# Mutating a minibinder against a *Polarella glacialis* PWI domain-containing protein

The target was a PWI domain-containing protein from *Polarella glacialis*.

Target sequence: MRNLIKQVPTDKKKAFEFEIDWQCVHDHNIIEKKLRPWVKKKVTEFLGNEEQGMIEFIMRKVTAQSKPEGILAELEGFLDDEAENFTLKMWRMLIFEVLRVKAR

Starting minibinder: DDNMSQEEIDKYLLGDNPTEEEIREQRKRILAFLHPRVKELLPIYIANGGKEEDREKLEQTITFFLSAVRGMQQ

Structure prediction before any mutation:
């Protein structure tokens, strides 16, 4: 597990360039099981309540396999400087969950 | 020894959770950002004659702004 975490890029450029196995993401329901709970938590932190409009906006973009740079650019319009750290962490979580599934 | 707890995994991937004060300061910054963003988008919507994509962006931003206003209450 610790070795698996080390494979997940910490650098934004490397993380956003990581080739996501989207079939794996779909087959294991990673977006709904892993990302949505965390996105819900972060949106609540950002806005002080569980704003469904922002949660669903983010989930739609990831489900559509949007480029992470594009997601970041759109979120910068709502979250300013907070968007970069959020998008990077979300992408690192996505990468990790794919690697975890493939290691089993 | 083989498996880390989910809490340990989250810490290595995502870092420590923010404190309540850090969250409150973050909300203040987001609120301060959204207010002028609404003011910026409104004249664009009007100048473009109320196009659907301008309306959607303005509406989303207003919704998030109002949500952030409510979130500042203790």

All structures and binding effects described here are model predictions, and experiments might show otherwise.

## Trial 1: Pro27, Ala34, Gly60, Lys67

The binder received proline in place of Arg27, alanine in place of Leu34, glycine in place of Gln60 and lysine in place of Ser67. On the target, Arg27 had hydrogen-bonded to the Thr44 and Glu45 backbone, Leu34 and Gln60 had touched Phe78, and Ser67 had bonded to Asn49 and Glu51.

The set was predicted to be very harmful. No reliable complex emerged, perhaps because proline and glycine destabilize helices.

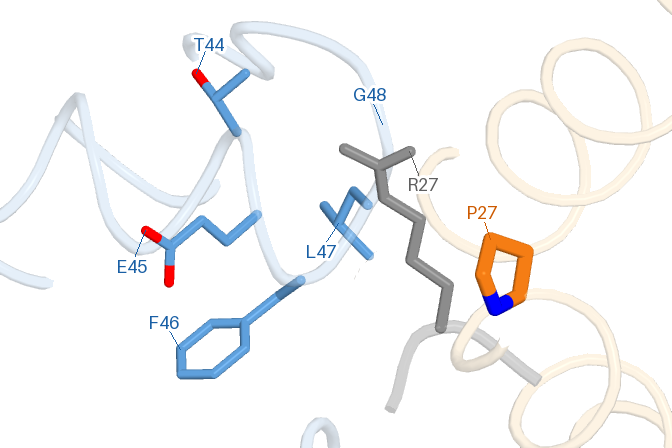
Proline in place of Arg27, overlaid on the earlier pose near target Thr44 to Gly48, with old side chains gray, new ones orange and target residues blue. Dashes in these pictures mark polar contacts in a single prediction; the text counts only contacts that most of the models share.

## Trial 2: Val13, Phe14, Pro17, Asn68

Valine went in place of Leu13, phenylalanine in place of Leu14, proline in place of Asn17 and asparagine in place of the peripheral Ala68. The leucines had covered target Val8, Trp38, Lys89, Arg92, Met93 and Phe96; Asn17 had bonded to target Lys41.

The prediction was strongly harmful. Phe14 kept its neighbors, but Pro17 lost its bond and Val13, probably too short, missed target Val8.

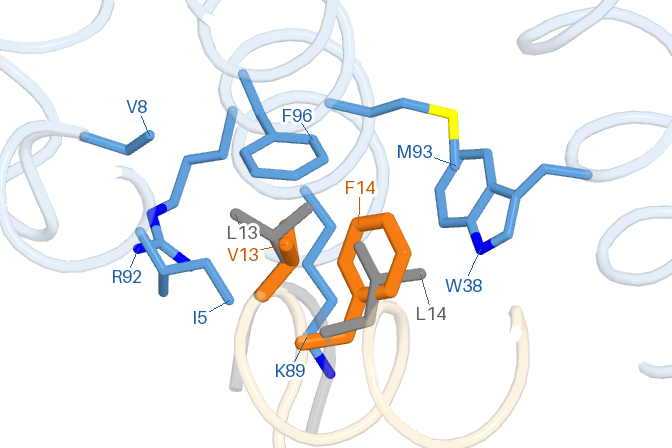
Phenylalanine and valine in place of Leu14 and Leu13, near target Val8, Trp38 and Phe96.

## Trial 3: Tyr2, Tyr33, Arg67, Gln70

This variant had tyrosine in place of both Asp2 and Phe33, arginine in place of Ser67 and glutamine in place of Arg70. Phe33 had rested on target Gly77, Phe78 and Asp80, and Ser67 had bonded to target Asn49 and Glu51; the others were marginal.

These mutations were predicted to be severely harmful. Without a dependable pose, the cause remained unclear.

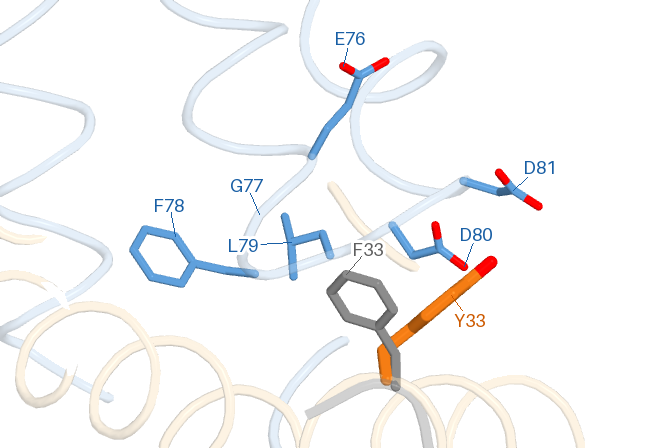
Tyrosine in place of Phe33, overlaid on the earlier pose near target Glu76 to Asp81.

## Trial 4: Trp14, Glu17, Val27, Met30

Tryptophan was tried in place of Leu14, glutamate in place of Asn17, valine in place of Arg27 and methionine in place of Ile30. Their predecessors' target partners had included, respectively, Trp38, Lys89 and Met93; Lys41; the Thr44 and Glu45 backbone; and Phe46, Leu79 and Glu82.

The combination was predicted to be very harmful. Although Glu17 formed a salt bridge with target Lys41, Val27 lost the backbone bonds and Trp14 retained only target Met93, suggesting excessive bulk.

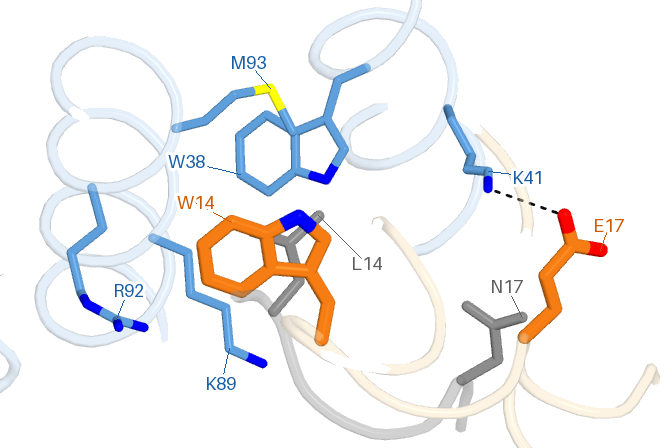
Tryptophan and glutamate in place of Leu14 and Asn17, near target Trp38, Lys41 and Met93.

## Trial 5: Glu6, Glu10, Gln27, Met60

Glutamate went in place of both Gln6 and Asp10, glutamine in place of Arg27 and methionine in place of Gln60. On the target, Gln6 had bonded to Arg100, Arg27 had bonded to backbone and Gln60 had touched Phe78; Asp10 had lacked a steady partner.

The set was predicted to be helpful, and all four mutations entered the running best. Glu6 formed salt bridges with target Lys34 and Arg100, despite the like charge of target Glu97, and Glu10, longer than aspartate, reached target Lys41. Gln27 kept the bond to the target's Glu45 backbone, while Met60 spanned target Phe57 and Phe78. Complementary charge and added nonpolar contact may both have contributed.

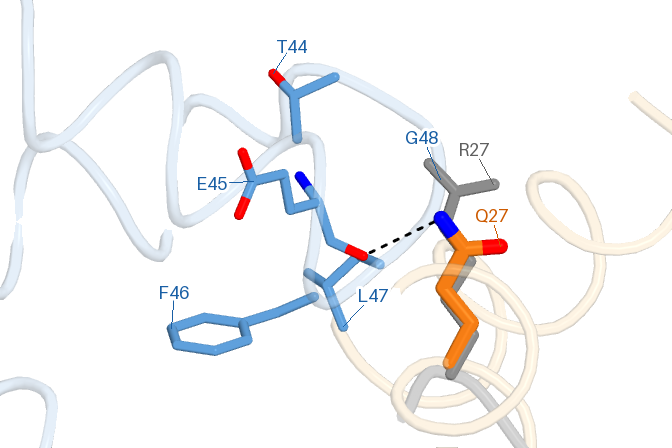
Glutamine in place of Arg27, near target Thr44 to Gly48.

## Trial 6: Asp6, Glu12, Ala17, Arg26

The running best received aspartate in place of Glu6, glutamate in place of Tyr12, alanine in place of Asn17 and arginine in place of Gln26. Besides Glu6's salt bridges, the original target contacts had been Tyr12 with Arg2 and Ile5, Asn17 with Lys41, and Gln26 with Phe46 and Glu82.

The mutations were predicted to be harmless, bringing no real gain, and were not kept. Positions 6, 12 and 17 lost their polar links. Arg26 may have compensated by pairing with target Glu45 and Glu82, though it approached positively charged target Lys42.

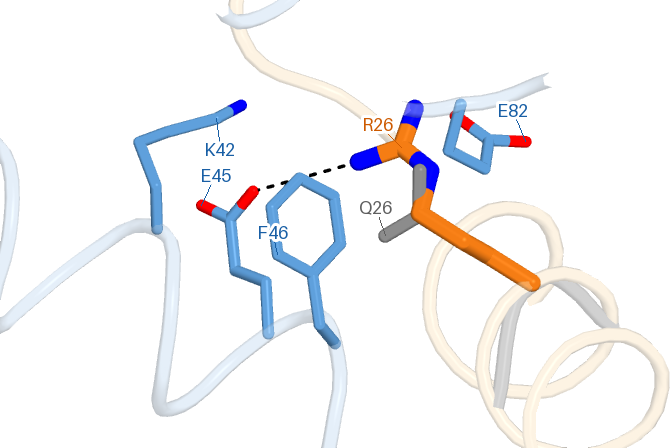
Arginine in place of Gln26, near target Lys42, Glu45, Phe46 and Glu82.

## Trial 7: Lys6, Ser12, Glu13, Glu37

Here lysine stood in place of Glu6, serine in place of Tyr12, and glutamate in place of both Leu13 and Arg37. On the target, Glu6 had paired with Lys34 and Arg100, Tyr12 had touched Arg2 and Ile5, Leu13 had occupied the Phe96 patch and Arg37 had grazed Gly77.

The prediction was severely harmful, with no trustworthy pose. Lys6 would face positive charges and Glu13 a largely nonpolar patch, both plausible penalties.

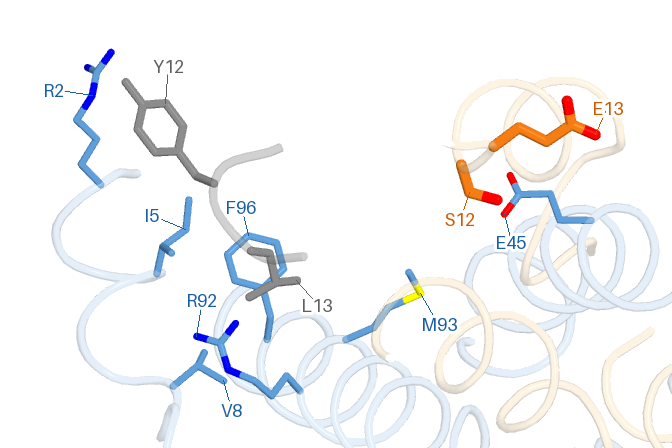
Glutamate and serine in place of Leu13 and Tyr12, overlaid on the earlier pose near target Arg2, Ile5 and Phe96.

## Trial 8: Glu12, His33, Ala42, Ala43

Glutamate went in place of Tyr12, histidine in place of Phe33, and alanine in place of both Leu42 and Pro43. Tyr12 had touched target Arg2 and Ile5, and Phe33 target Gly77, Phe78 and Asp80; the other two had no steady contacts.

Together they were predicted to be helpful, and all were carried into the running best. His33 still lay against target Phe78 and Asp80 but added hydrogen bonds to the target's Glu76 and Gly77 backbone, which a phenyl ring cannot make. Glu12 retained only target Ile5, and the alanines stayed off the interface. The new bonds offered a likely explanation, though removing a helical proline might also have mattered.

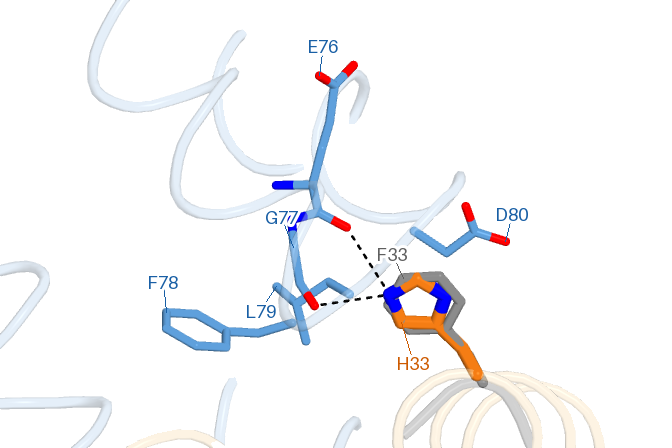
Histidine in place of Phe33, near target Glu76 to Asp80.

## Trial 9: Val18, Leu26, Leu37, Val63

Valine was put in place of both Pro18 and Thr63, and leucine in place of both Gln26 and Arg37. Pro18 had touched target Glu45, and Gln26 target Phe46 and Glu82; the others had barely reached the target.

These mutations were predicted to be very harmful, and no credible complex formed. Leucine's inability to hydrogen-bond to target Glu82 may have contributed.

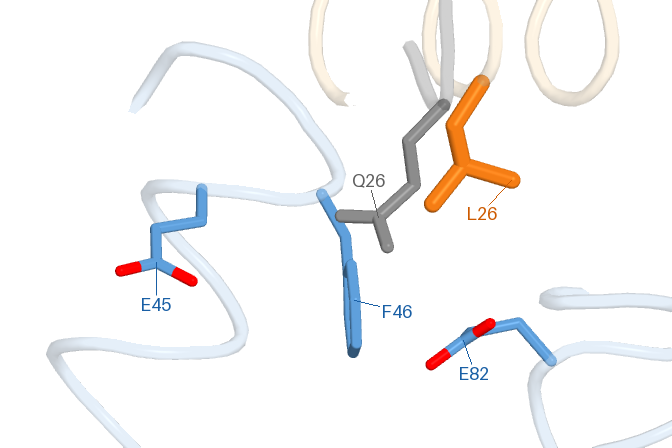
Leucine in place of Gln26, near target Glu45, Phe46 and Glu82.

## Trial 10: Gly17, Met26, Leu57, Leu72

This variant carried glycine in place of Asn17, methionine in place of Gln26, and leucine in place of both Lys57 and Met72. Asn17 had bonded to target Lys41 and Gln26 to target Glu82; the others had no steady partners.

The set was predicted to be strongly harmful. Both bonds vanished, as did Ser67's bonds to target Asn49. Met26 preserved its packing, hinting that this position also needed polarity.

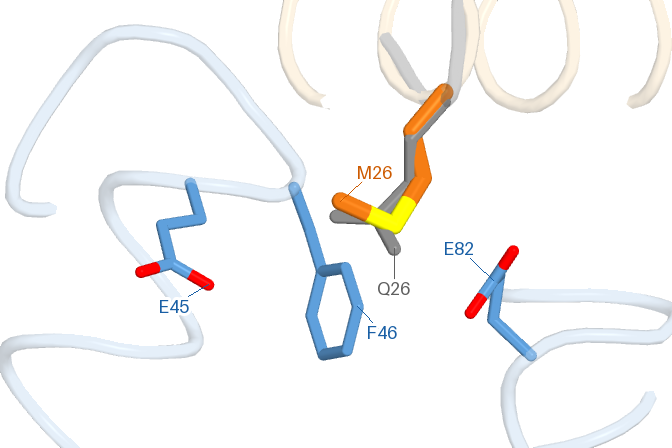
Methionine in place of Gln26, near target Glu45, Phe46 and Glu82.

## Trial 11: Lys10, Ala17, Arg27, Asn67

Lysine went in place of Glu10, alanine in place of Asn17, arginine in place of Gln27 and asparagine in place of Ser67. On the target, Glu10 and Asn17 had held Lys41, Gln27 the Glu45 backbone, and Ser67 Asn49 and Glu51.

The prediction was very harmful. Arg27 regained its original bonds, but Lys10 and Ala17 both abandoned target Lys41, and Asn67 lost the side-chain bond to target Asn49. Since Ala17 had been tolerated in trial 6, the charge reversal was a likelier cause.

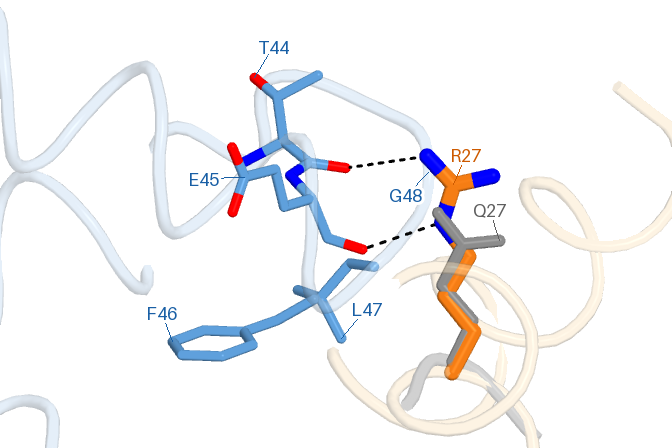
Arginine in place of Gln27, near target Thr44 to Gly48.

## Trial 12: Met18, Val34, Met64, Glu70

Methionine stood in place of both Pro18 and Phe64, valine in place of Leu34 and glutamate in place of the marginal Arg70. On the target, Pro18 had touched Glu45, Leu34 Phe78, and Phe64 Glu51, Gly53, Met54 and Phe78.

The changes were predicted to be highly harmful. Met18 and Val34 only grazed the target, while Met64 exchanged target Glu51 and Gly53 for Leu47. Looser packing around target Phe78 was one plausible reason.

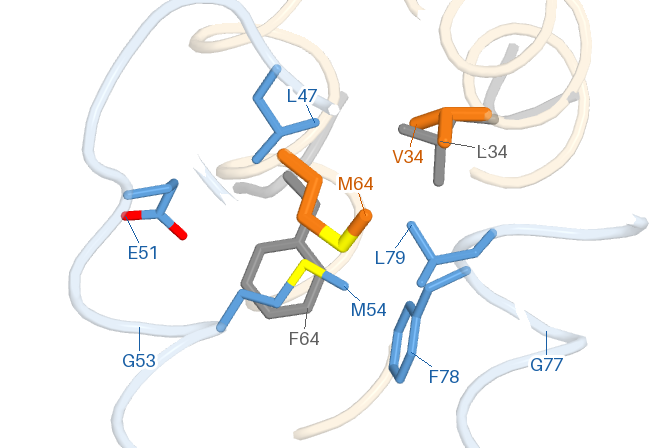
Methionine and valine in place of Phe64 and Leu34, near target Leu47, Met54 and Phe78.

## Trial 13: Glu9, Asp13, His23, Thr37

The binder received glutamate in place of Ile9, aspartate in place of Leu13, histidine in place of Ile23 and threonine in place of the marginal Arg37. Ile9 and Leu13 had shared target Phe96, and Ile23 had touched target Glu45.

This was predicted to be very harmful. His23 kept its contact, but both acids left the nonpolar patch and binder Met4 detached, consistent with the cost of burying charge.

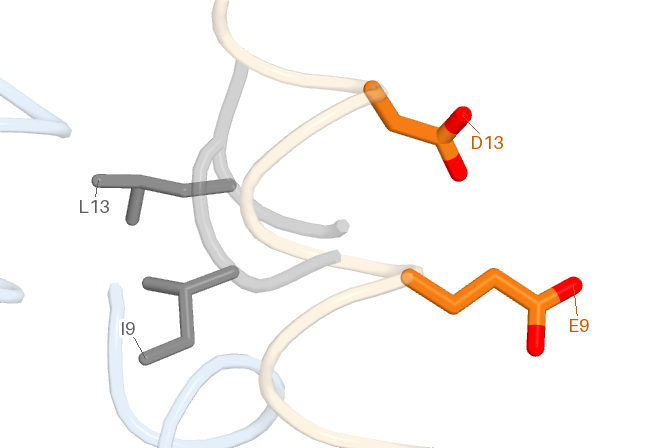
Aspartate and glutamate in place of Leu13 and Ile9, with the old binder overlaid on the new pose.

## Trial 14: Asp12, Val13, Leu30, Leu63

Aspartate went in place of Glu12, valine in place of Leu13, and leucine in place of both Ile30 and the marginal Thr63. On the target, Glu12 had touched Ile5; Leu13 Ile5, Val8, Arg92 and Phe96; and Ile30 Phe46, Leu79 and Glu82.

Though conservative, the set was predicted to be strongly harmful. Val13 again missed target Val8, and Leu30 traded target Glu82 for Leu47, suggesting that side-chain shape mattered.

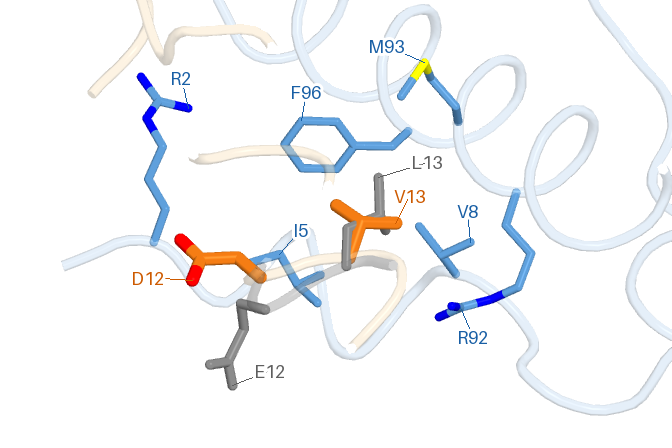
Valine and aspartate in place of Leu13 and Glu12, near target Ile5, Val8 and Phe96.

## Trial 15: Tyr4, Met13, Val64, Arg67

Tyrosine was tried in place of Met4, methionine in place of Leu13, valine in place of Phe64 and arginine in place of Ser67. Their predecessors' target partners had included, respectively, Met1, Arg2 and Ile5; the Phe96 patch; Gly53, Met54 and Phe78; and Asn49 and Glu51.

The prediction was very harmful. Met13 preserved every contact, so losses elsewhere seemed likelier causes: Tyr4 left target Arg2, Val64 left target Gly53, and Arg67, despite pairing with target Glu51, lost the side-chain bond to target Asn49.

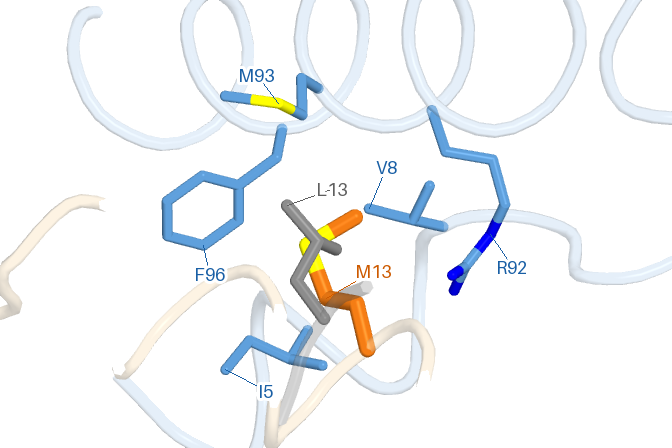
Methionine in place of Leu13, near target Ile5, Val8, Arg92 and Phe96.

## Trial 16: Ile4, Leu6, Phe14, Val68

This variant had isoleucine in place of Met4, leucine in place of Glu6, phenylalanine in place of Leu14 and valine in place of the peripheral Ala68. On the target, Met4 had touched Met1, Arg2 and Ile5; Glu6 Lys34 and Arg100; and Leu14 Trp38, Lys89 and Met93.

It was predicted to be harmful. Phe14 kept its packing, but Ile4 retained only target Met1. Leu6 settled against target Pro37, Trp38 and Met93 without salt bridges, and the new contacts apparently failed to offset the losses.

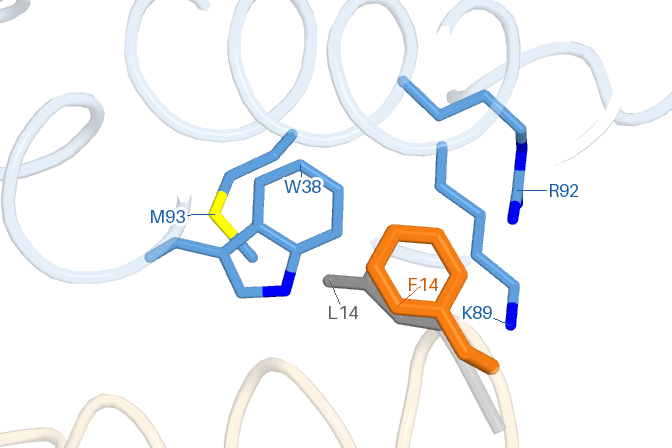
Phenylalanine in place of Leu14, near target Trp38, Lys89 and Met93.

## Trial 17: Asp6, Ile13, Tyr60, Lys64

Aspartate went in place of Glu6, isoleucine in place of Leu13, tyrosine in place of Met60 and lysine in place of Phe64. Glu6 had paired with target Lys34 and Arg100, Leu13 had filled the target's Phe96 patch, and Met60 and Phe64 had shared target Phe78.

These mutations were predicted to be severely harmful. Asp6 fell short of its partners, Ile13 missed target Val8 and Tyr60 lost steady contact. Lys64 paired with target Glu51, but probably covered the neighboring nonpolar surface poorly.

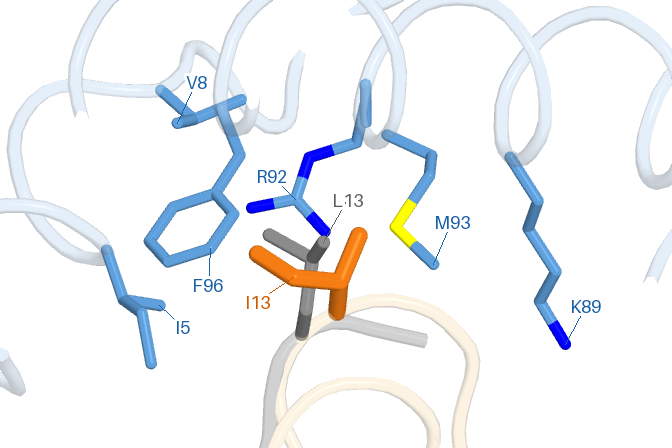
Isoleucine in place of Leu13, near target Val8, Arg92, Met93 and Phe96.

## Trial 18: Met10, Lys29, Thr34, Gly60

Methionine stood in place of Glu10, lysine in place of Arg29, threonine in place of Leu34 and glycine in place of Met60. Glu10 and Arg29 had paired with target Lys41 and Glu82, respectively; the others had touched target Phe78.

The set was predicted to be very harmful. Thr34 kept its contact, but Met10 lost the salt bridge, Lys29 switched to target Asp81 and Gly60 disengaged. Binder Gln26 also lost its bond to target Glu82, so several anchors probably weakened together.

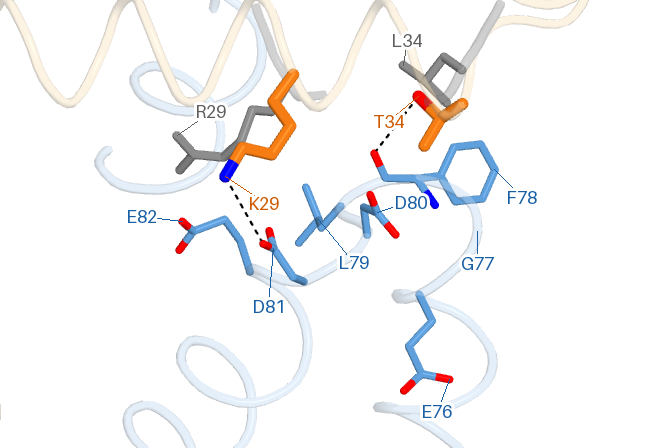
Threonine and lysine in place of Leu34 and Arg29, near target Phe78, Asp81 and Glu82.

## Trial 19: Phe13, Trp29, Pro34, Ala60

The binder received phenylalanine in place of Leu13, tryptophan in place of Arg29, proline in place of Leu34 and alanine in place of Met60. On the target, Leu13 had filled the Phe96 patch, Arg29 had paired with Glu82, and the others had touched Phe78.

The prediction was severely harmful. No dependable pose remained to explain it, although proline could have disrupted the second helix.

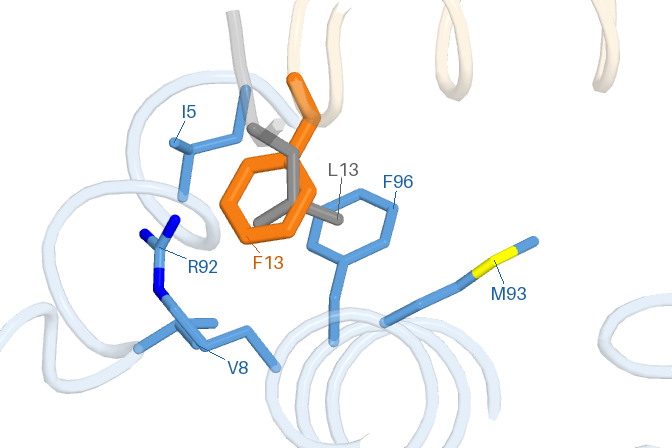
Phenylalanine in place of Leu13, near target Ile5, Val8, Arg92 and Phe96.

## The overall best design

The best design came from trial 8 and included the mutations of trial 5. It was predicted to improve on the start, with a confidently modelled interface.

Final sequence: DDNMSEEEIEKELLGDNPTEEEIREQQKRILAHLHPRVKELAAIYIANGGKEEDREKLEMTITFFLSAVRGMQQ

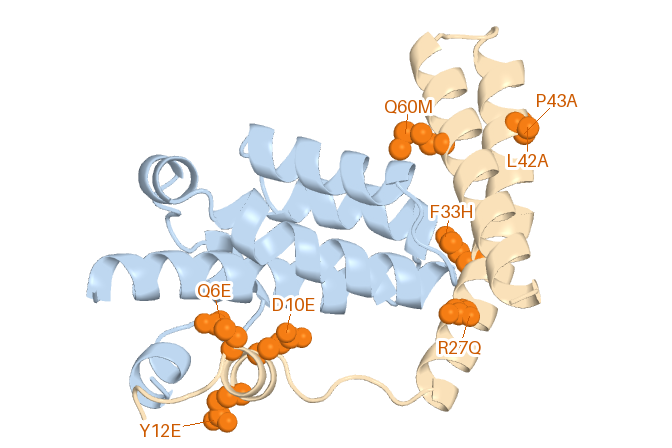
The whole final complex, with the target pale blue, the binder pale orange and side chains differing from the start as orange spheres.

## What the target wants from a binder

Because mutations came in groups, each single-position preference remained an inference. The predictions favored covering two largely nonpolar target patches. Binder Met4, Ile9, Leu13 and Leu14 covered the one formed by target Ile5, Val8, Trp38, Met93 and Phe96. Binder Ile30, Leu34, Met60 and Phe64 covered the one around target Phe46, Met54, Phe57 and Phe78.

Around these patches, the predictions favored glutamates at binder positions 6 and 10, facing target Lys34, Arg100 and Lys41. They also favored a polar residue at 26 and arginine at 29 for target Glu82, hydrogen-bonding side chains at 27 and 33 for exposed target backbone, and a small serine at 67 for target Asn49 and Glu51. Binder positions 12 and 17 appeared more tolerant.

The predictions argued against acids at binder positions 9 and 13, positive charge at 6 and 10, smaller side chains at 13, 34, 60 and 64, tryptophan at 14, and introducing proline or glycine into the contacting helices.